# Designing a minibinder for a prophage glucosyl transferase

The target is the bactoprenol glucosyl transferase homolog from prophage CPS-53.

Target sequence: MKVSLVVPVFNEEETIPVFYKSVREYKPISDYDIEIIFINDGSSDKTESIISSLSLADSNVKAINFTRNFGKEPALFAGLESSTGDVIIPIDVDLQDPIDVIPRLIQRWGKWRRSGFSKAH

Starting binder: MIIRLYIDDDGDFHPMPEEEYEKNKEFFEEAAKILERKYENGKPPKFLFTRDGKEYALFPEDEADQ

Folding the sequences together gives this model.
């Protein structure tokens, strides 16, 4: 199963390396094929060069660069459009929502599929 | 058609309440357009996300049978 993480970023040069390492080292999702899509919402710091370097070093990292700040929702929609995963999850780069939200969402959707709810409709 | 569910604190799935949908209508409509385009071009994905501490799932109706 391929999972796409859609990650809007704006002036997050210090946070992105921490986020990337956290995702790649998080064992509960290590069995998934993880695509990370960073959407640079017109940053003025080193954000663009950092996500470009990650994309070059990791074939499952994509970088989308906006020419100016358009806002979080346009960035999310660009990431959703560009994603190739079977499951798409937007996630904040600063991990204010804990990283365990990823396996929790996937497990709850899997439980719904097994529960027979879809058969009733 | 895009199925829109929310997941309660007990892990049970519900159709999205109309009030909740209308509160974020533009967001859900745009997401649905993108998911429908992906469905027309191949294997349609599931969009799983949190919003205001609540968990939601958006996916094409045909995926509910698979």
């Amino acid at each position: 199963m391929k999972v796409s993480l859609v990650v809007p970023v704006f002036n997050e040069e210090e946070t992105i390396p921490v986020f990337y390492k956290s995702v790649r080292e998080y064992k509960p999702i290590s069995d998934y094929d993880i695509e990370i899509i960073f959407i640079n919402d017109g940053s003025s710091d080193k954000t663009e060069s950092i996500i470009s370097s990650l994309s070059l070093a990791d074939s499952n990292v994509k970088a989308i660069n906006f020419t100016r700040n358009f806002g979080k929702e346009p960035a999310l929609f660009a990431g959703l459009e560009s994603s190739t995963g079977d499951v798409i999850i937007p996630i904040d780069v600063d991990l204010q929502d804990p990283i365990d939200v990823i396996p929790r969402l996937i497990q709850r959707w899997g439980k719904w599929r097994r529960s027979g709810f879809s058969k009733a409709h | 058609m895009i199925i829109r569910l929310y997941i309660d604190d007990d892990g049970d799935f519900h159709p999205m309440p109309e009030e909740e949908y209308e509160k974020n209508k533009e967001f859900f409509e745009e997401a649905a357009k993108i998911l429908e385009r992906k469905y027309e071009n191949g294997k349609p994905p599931k969009f799983l996300f949190t919003r205001d501490g609540k968990e939601y799932a958006l996916f094409p109706e045909d995926e509910a049978d698979q």

None of these binders has been made or tested, and all structures and binding effects are predictions.

## Mutant 1

How should E30->I/P45->A rank in binding against the reference, meaning the best design so far, here the starting binder?

Prediction: Above the reference. Binder position 30, in a helix, still rests on target F77, and loop position 45 still lies against target I88. Isoleucine may suit an aromatic neighbor better than negatively charged glutamate does, and alanine may let the loop settle differently. Either replacement could be responsible. Both carry forward into the new reference.

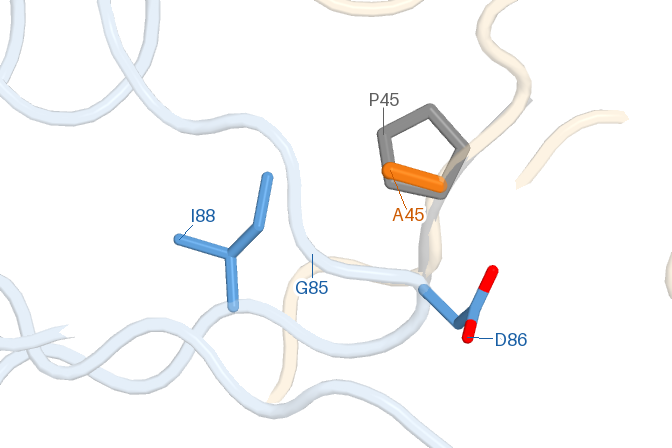
P45->A beside target G85, D86 and I88, with the old side chain in gray, the new one in orange and target residues in blue. Throughout, dashed lines are the polar contacts of just the one model drawn; the text follows the consensus of the predictions, so the two can differ.

## Mutant 2

Imagine a binder that differs from the reference only by L5->Y/E63->L. How would its affinity compare?

Prediction: Higher affinity. Binder Y5, on the first strand, meets target W112 as leucine does, but offers an aromatic ring. In the binder's last helix, E63 only grazes target W109 and R113, whereas L63 settles against W109. Better coverage of these tryptophans plausibly explains the joint gain, and this mutant becomes the reference.

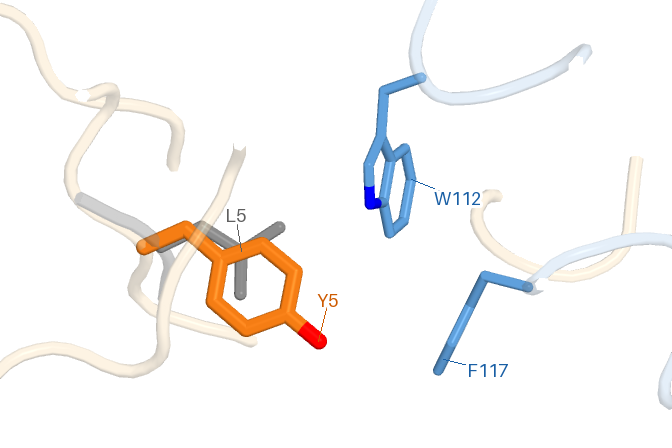
L5->Y with target W112 and F117.

## Mutant 3

How is binding affected by I7->Q/F59->S?

Prediction: Negatively. Binder Q7 leans on target R108, which I7 hardly reaches. On the binder's last strand, however, F59 spans target W109 and W112, while the small, polar serine reaches only W109. Binder Q66 also loses its backbone hydrogen bond to target R113. Removing the ring is a likely cost, though its effect is not isolated.

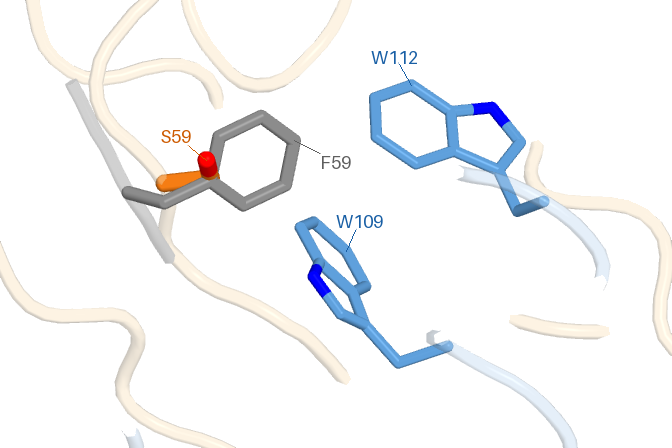
F59->S with target W109 and W112.

## Mutant 4

Where should D9->E/I34->P rank against the reference?

Prediction: Far below it. In the reference, binder D9 makes a backbone hydrogen bond to target R108, and binder I34 nestles among target F77, L80 and E81. The mutant cannot be placed reliably on the target, so its contacts are unknown. Proline tends to disrupt helices, making the helical position 34 the likelier source of trouble.

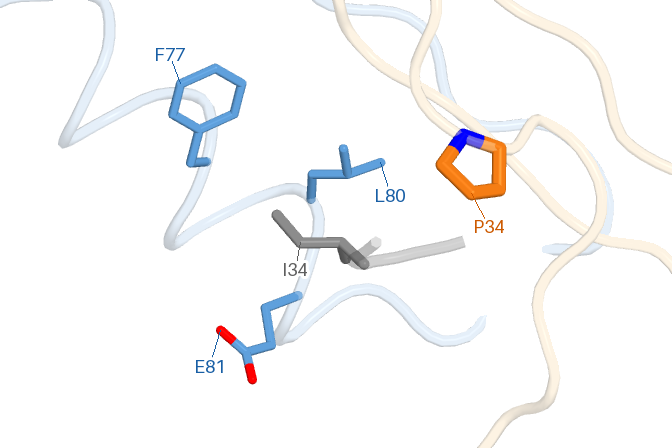
I34->P near target F77, L80 and E81, with the mutant overlaid on the reference pose.

## Mutant 5

Suppose the only differences from the reference are I34->V/L35->K. How would affinity compare?

Prediction: Much lower affinity. Again, no trustworthy bound arrangement emerges. Valine shortens the binder side chain that fits against target F77, L80 and E81, while lysine puts a charge where binder L35 brushes target L80. Either could unsettle this largely nonpolar face of the helix, but that is an inference from chemistry alone.

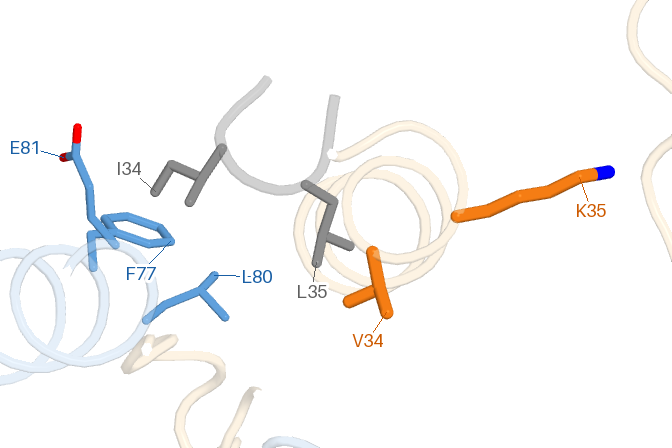
I34->V/L35->K overlaid on the reference pose, with target F77, L80 and E81.

## Mutant 6

What does I30->V/R37->K do to binding?

Prediction: Very little. Binder V30 keeps the contact with target F77, and binder K37 keeps the salt bridge to target E81. Each replacement preserves the character of the original, nonpolar at one site and positive at the other, which probably explains the tolerance. Neither is carried forward.

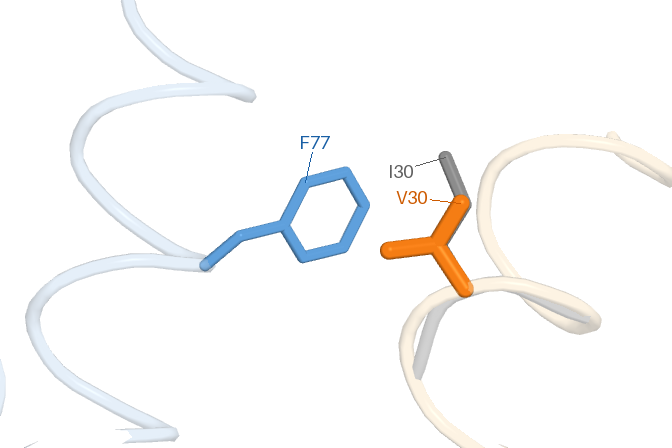
I30->V with target F77.

## Mutant 7

How should G11->N/L63->K be ranked against the reference?

Prediction: Below the reference. Binder N11 forms a hydrogen bond to target R108, which glycine scarcely touches, and binder D8 gains a backbone hydrogen bond to the same arginine. Meanwhile, binder K63 gives up leucine's contact with target W109 and finds no stable partner. The added polar contacts apparently do not make up for the costs of this pair.

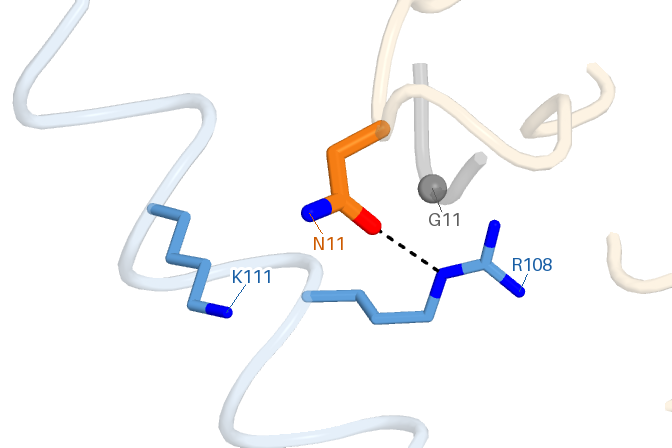
G11->N with target R108 and K111.

## Mutant 8

Picture the reference with just F47->M/D65->N. How would its affinity compare?

Prediction: Comparable affinity. Binder F47, on a strand, covers target L80, I88 and P90. Methionine retains L80 and P90, and neighboring binder K46 picks up target V87. Binder position 65 only skims the target with either residue. A long, flexible nonpolar side chain seems an adequate substitute for the ring, but the reference stays unchanged.

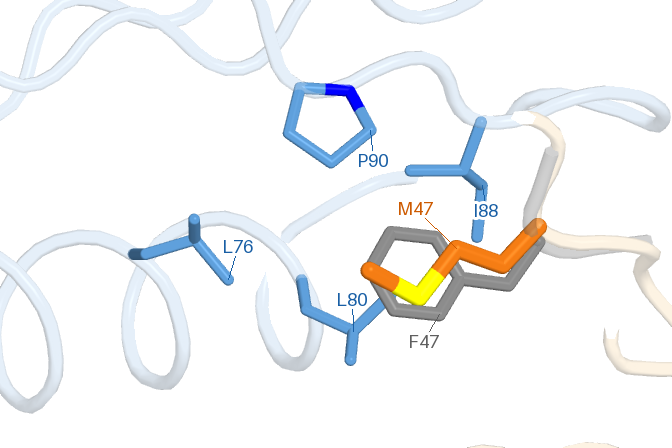
F47->M with target L76, L80, I88 and P90.

## Mutant 9

How does binding respond to I34->Y/L48->M?

Prediction: Negatively. Binder Y34 still touches target F77, L80 and E81. Binder M48 retains target V87 and L105, keeps the backbone pairing with target I88, and also reaches W109. These contacts do not explain the decline. The bulkier tyrosine or the more flexible methionine may simply fit less comfortably.

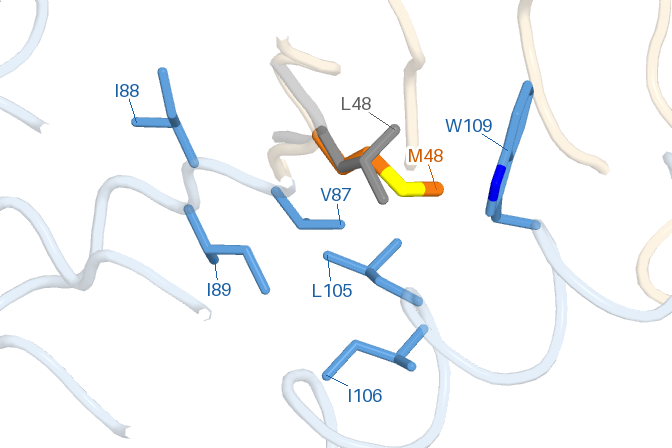
L48->M with target V87, I88, L105 and W109 among its neighbors.

## Mutant 10

Where does K38->T/L63->S stand relative to the reference?

Prediction: Below it. Binder K38 reaches from its helix to hydrogen-bond with the target backbone at L80, E81 and S83, and lies against target I88. The shorter threonine only grazes E81. Binder S63 also lacks leucine's contact with target W109. Both replacements remove interactions, so either or both may account for the drop.

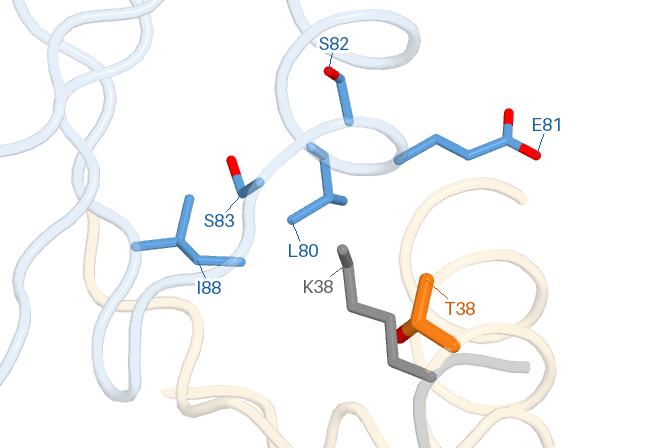
K38->T with target L80, E81, S82, S83 and I88.

## Mutant 11

If F59->Y is the only replacement, how does affinity compare with the reference?

Prediction: Lower affinity. Binder Y59 stays against target W109 but loses W112, just as serine does in mutant 3. Binder K46 also ends up near target R113, bringing like charges together. The decline traces to a single added hydroxyl, suggesting that this spot beside the tryptophans prefers a wholly nonpolar ring.

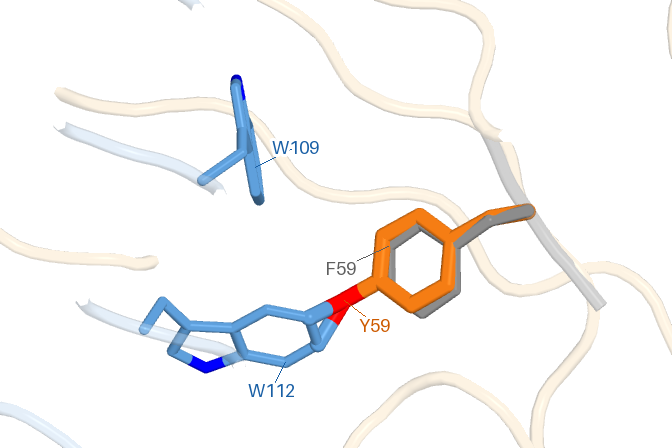
F59->Y with target W109 and W112.

## Mutant 12

How is binding affected by F49->V?

Prediction: Negatively. Both residues at this binder strand position touch target P90, so the contact partner alone does not explain the result. Aromatic rings often stack well against proline, and the smaller valine probably covers less of its surface.

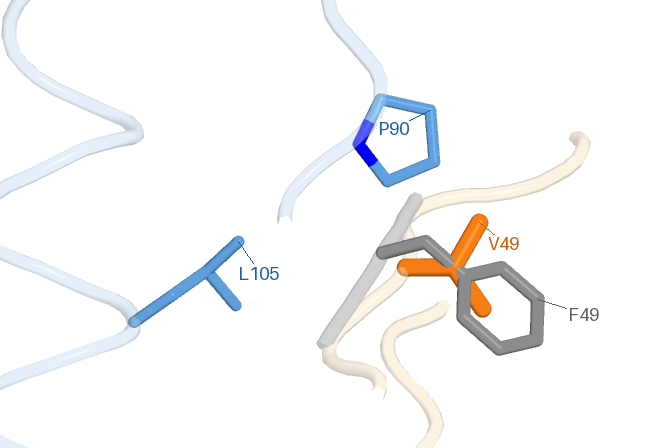
F49->V with target P90 and L105.

## Mutant 13

How should I2->V/K46->R rank against the reference?

Prediction: Level with it. Binder position 2 has no lasting contact with the target in either form. Binder R46, like lysine, pairs its backbone with those of target D86 and I88 and rests on target W109. Exchanging one long, positive side chain for another seems to matter little, and neither replacement is kept.

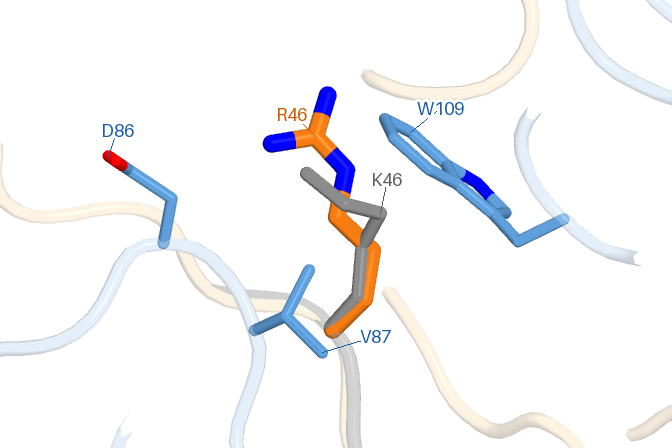
K46->R with target D86, V87 and W109.

## Mutant 14

Imagine the reference altered only by F27->W/F47->V. How would its affinity compare?

Prediction: Lower affinity. Binder position 27 still meets target E73 and F77, and binder position 47 still meets target L80, I88 and P90. With the partners unchanged, the cause is unclear. Valine may fill too little of a space that accepts phenylalanine or methionine, or tryptophan may be too bulky for its place on the helix.

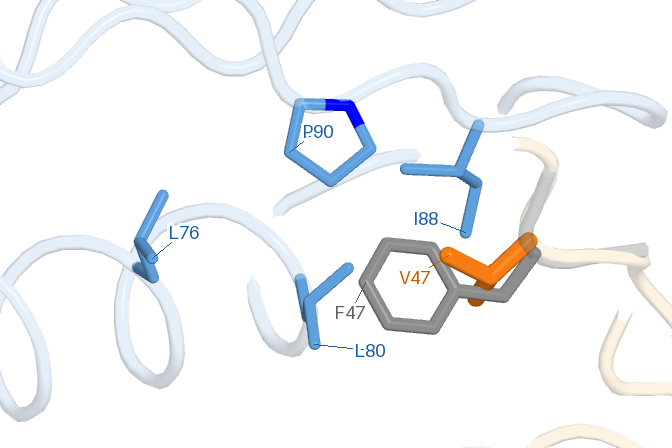
F47->V with target L76, L80, I88 and P90.

## Mutant 15

What effect does Y5->L/L63->V have on binding?

Prediction: A negative one. Binder position 5 returns to leucine, still touching target W112 but without an aromatic ring. Binder V63, shorter than leucine, hardly reaches target W109. This agrees with mutant 2 in suggesting that covering the tryptophans helps, and again leaves the share of each position unresolved.

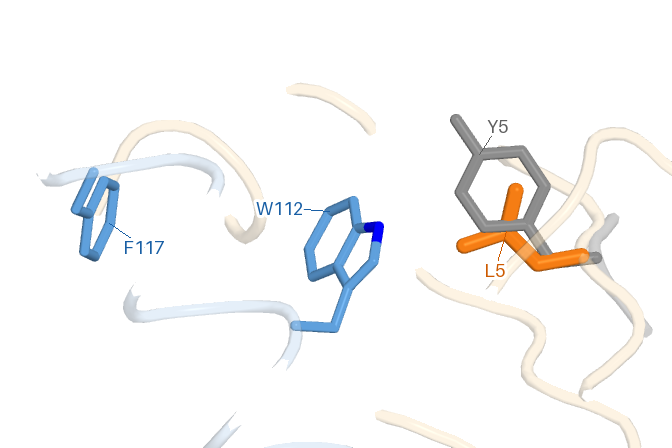
Y5->L with target W112 and F117.

## Mutant 16

Where should G11->D/I34->R be placed against the reference?

Prediction: Below the reference. Both replacements create salt bridges, binder D11 with target R108 and binder R34 with target E81. However, R34 loses isoleucine's contact with target F77, and binder K38 lets go of the target backbone at L80 and E81. Every mutant that replaces I34 fares worse, which suggests that its nonpolar shape matters, although it is never changed alone.

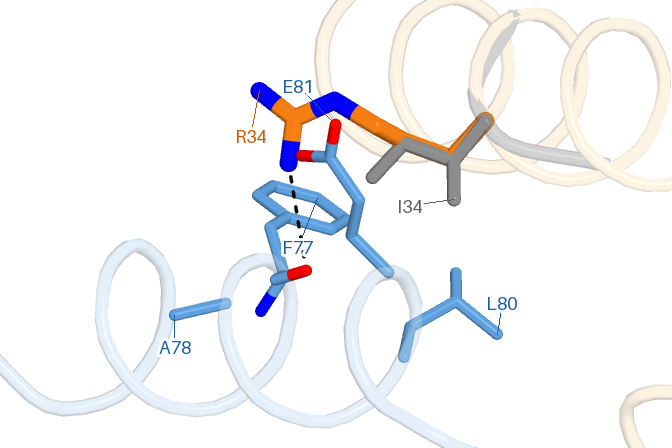
I34->R with target F77, A78, L80 and E81.

## Mutant 17

Suppose a binder differs from the reference only by K46->Y/L63->N. How would affinity compare?

Prediction: Roughly unchanged. Binder Y46 preserves the backbone pairing and extends across target W112 as well as W109. Binder N63 has no persistent target contact, while binder F59 loses target W109 and binder A64 loses target W112. The tyrosine may compensate for the coverage lost elsewhere. The reference stays as it is.

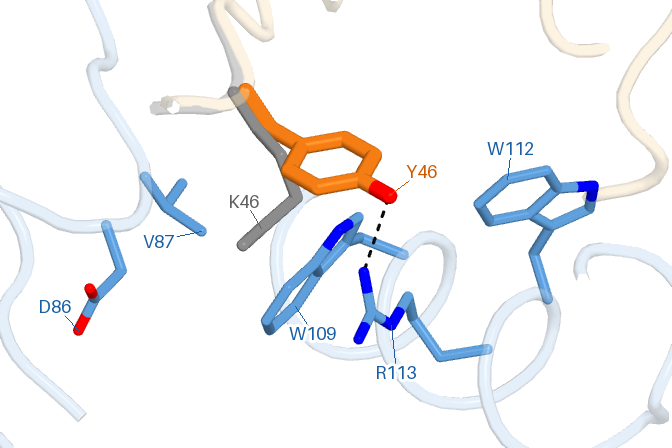
K46->Y with target D86, V87, W109, W112 and R113.

## Mutant 18

How is binding affected by K46->P?

Prediction: Positively. Binder P46 keeps the backbone hydrogen bond with target I88 and the contact with target W109, and adds target V87. Proline has no amide hydrogen, and the backbone bond to target D86 disappears. Its ring may instead steady the binder loop leading into the strand while offering a compact nonpolar surface.

Elsewhere, binder A45 gains contact with target D86, and binder D8 and L63 gain backbone hydrogen bonds to target R108 and R113, respectively. Binder K38 loses its bonds to the target backbone at L80 and E81, so those appear dispensable. This mutant becomes the reference.

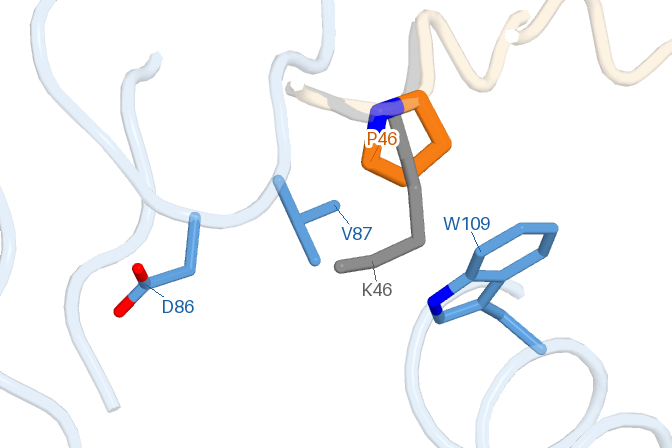
K46->P with target D86, V87 and W109.

## Mutant 19

How should I30->R/D65->N rank against the reference?

Prediction: Level with it. Binder R30 lies against target F77 as isoleucine does, perhaps using the nonpolar stretch of its long side chain. Binder position 65 remains at the fringe, trading faint contacts with target S118 and K119 for equally faint ones nearby. Neither replacement is kept.

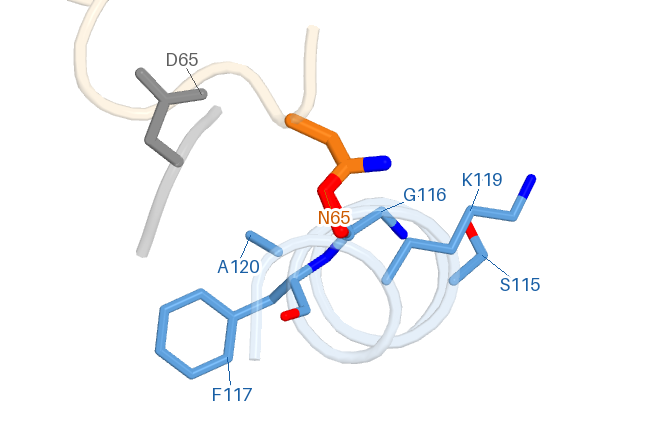
D65->N near target G116, F117, K119 and A120, with the reference overlaid on the mutant's pose.

## What does this target want from a binder?

The best design overall is mutant 18: MIIRYYIDDDGDFHPMPEEEYEKNKEFFEIAAKILERKYENGKPAPFLFTRDGKEYALFPEDLADQ

It carries L5->Y/E30->I/P45->A/K46->P/E63->L. It is predicted to bind far better than the starting binder, and its interface is modeled with confidence.

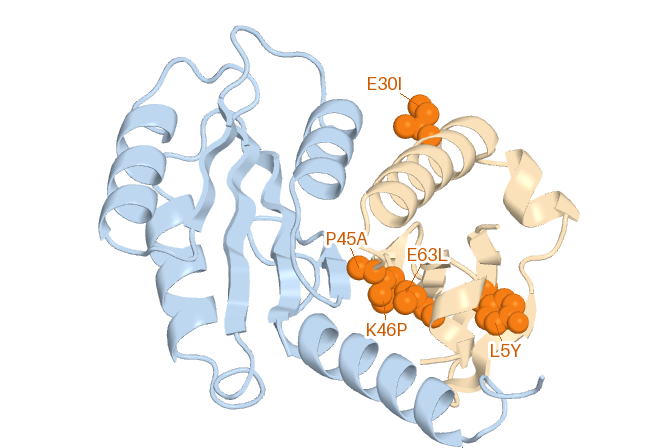
The final complex, with the target in pale blue, the binder in pale orange and side chains that differ from the start as orange spheres.

At the center, the predictions favor a binder segment that pairs its backbone with target I88 and covers the nonpolar surface around target V87, P90 and L105. Proline does best among the residues tried at binder position 46, followed along the chain by large nonpolar side chains: phenylalanine or methionine at 47, leucine at 48 and phenylalanine at 49.

Against target F77, L80 and E81, they favor a binder helix with F27, I34, a positive residue at 37 and a long lysine at 38 to reach target S83. Binder position 30 is more forgiving, accepting isoleucine, valine or arginine. Around target W109 and W112, they favor aromatic and nonpolar cover from binder F59 and the Y5 and L63 pair. Binder F13 also covers these tryptophans, while salt bridges join binder R51 to target E73 and binder E55 to target R104 and R108, though no mutant probes these positions.

The predictions argue against replacing binder I34, shrinking binder positions 47 or 49 to valine, and putting serine or tyrosine at binder position 59. Overall, they favor preserving a close nonpolar fit over trading it for extra hydrogen bonds or salt bridges.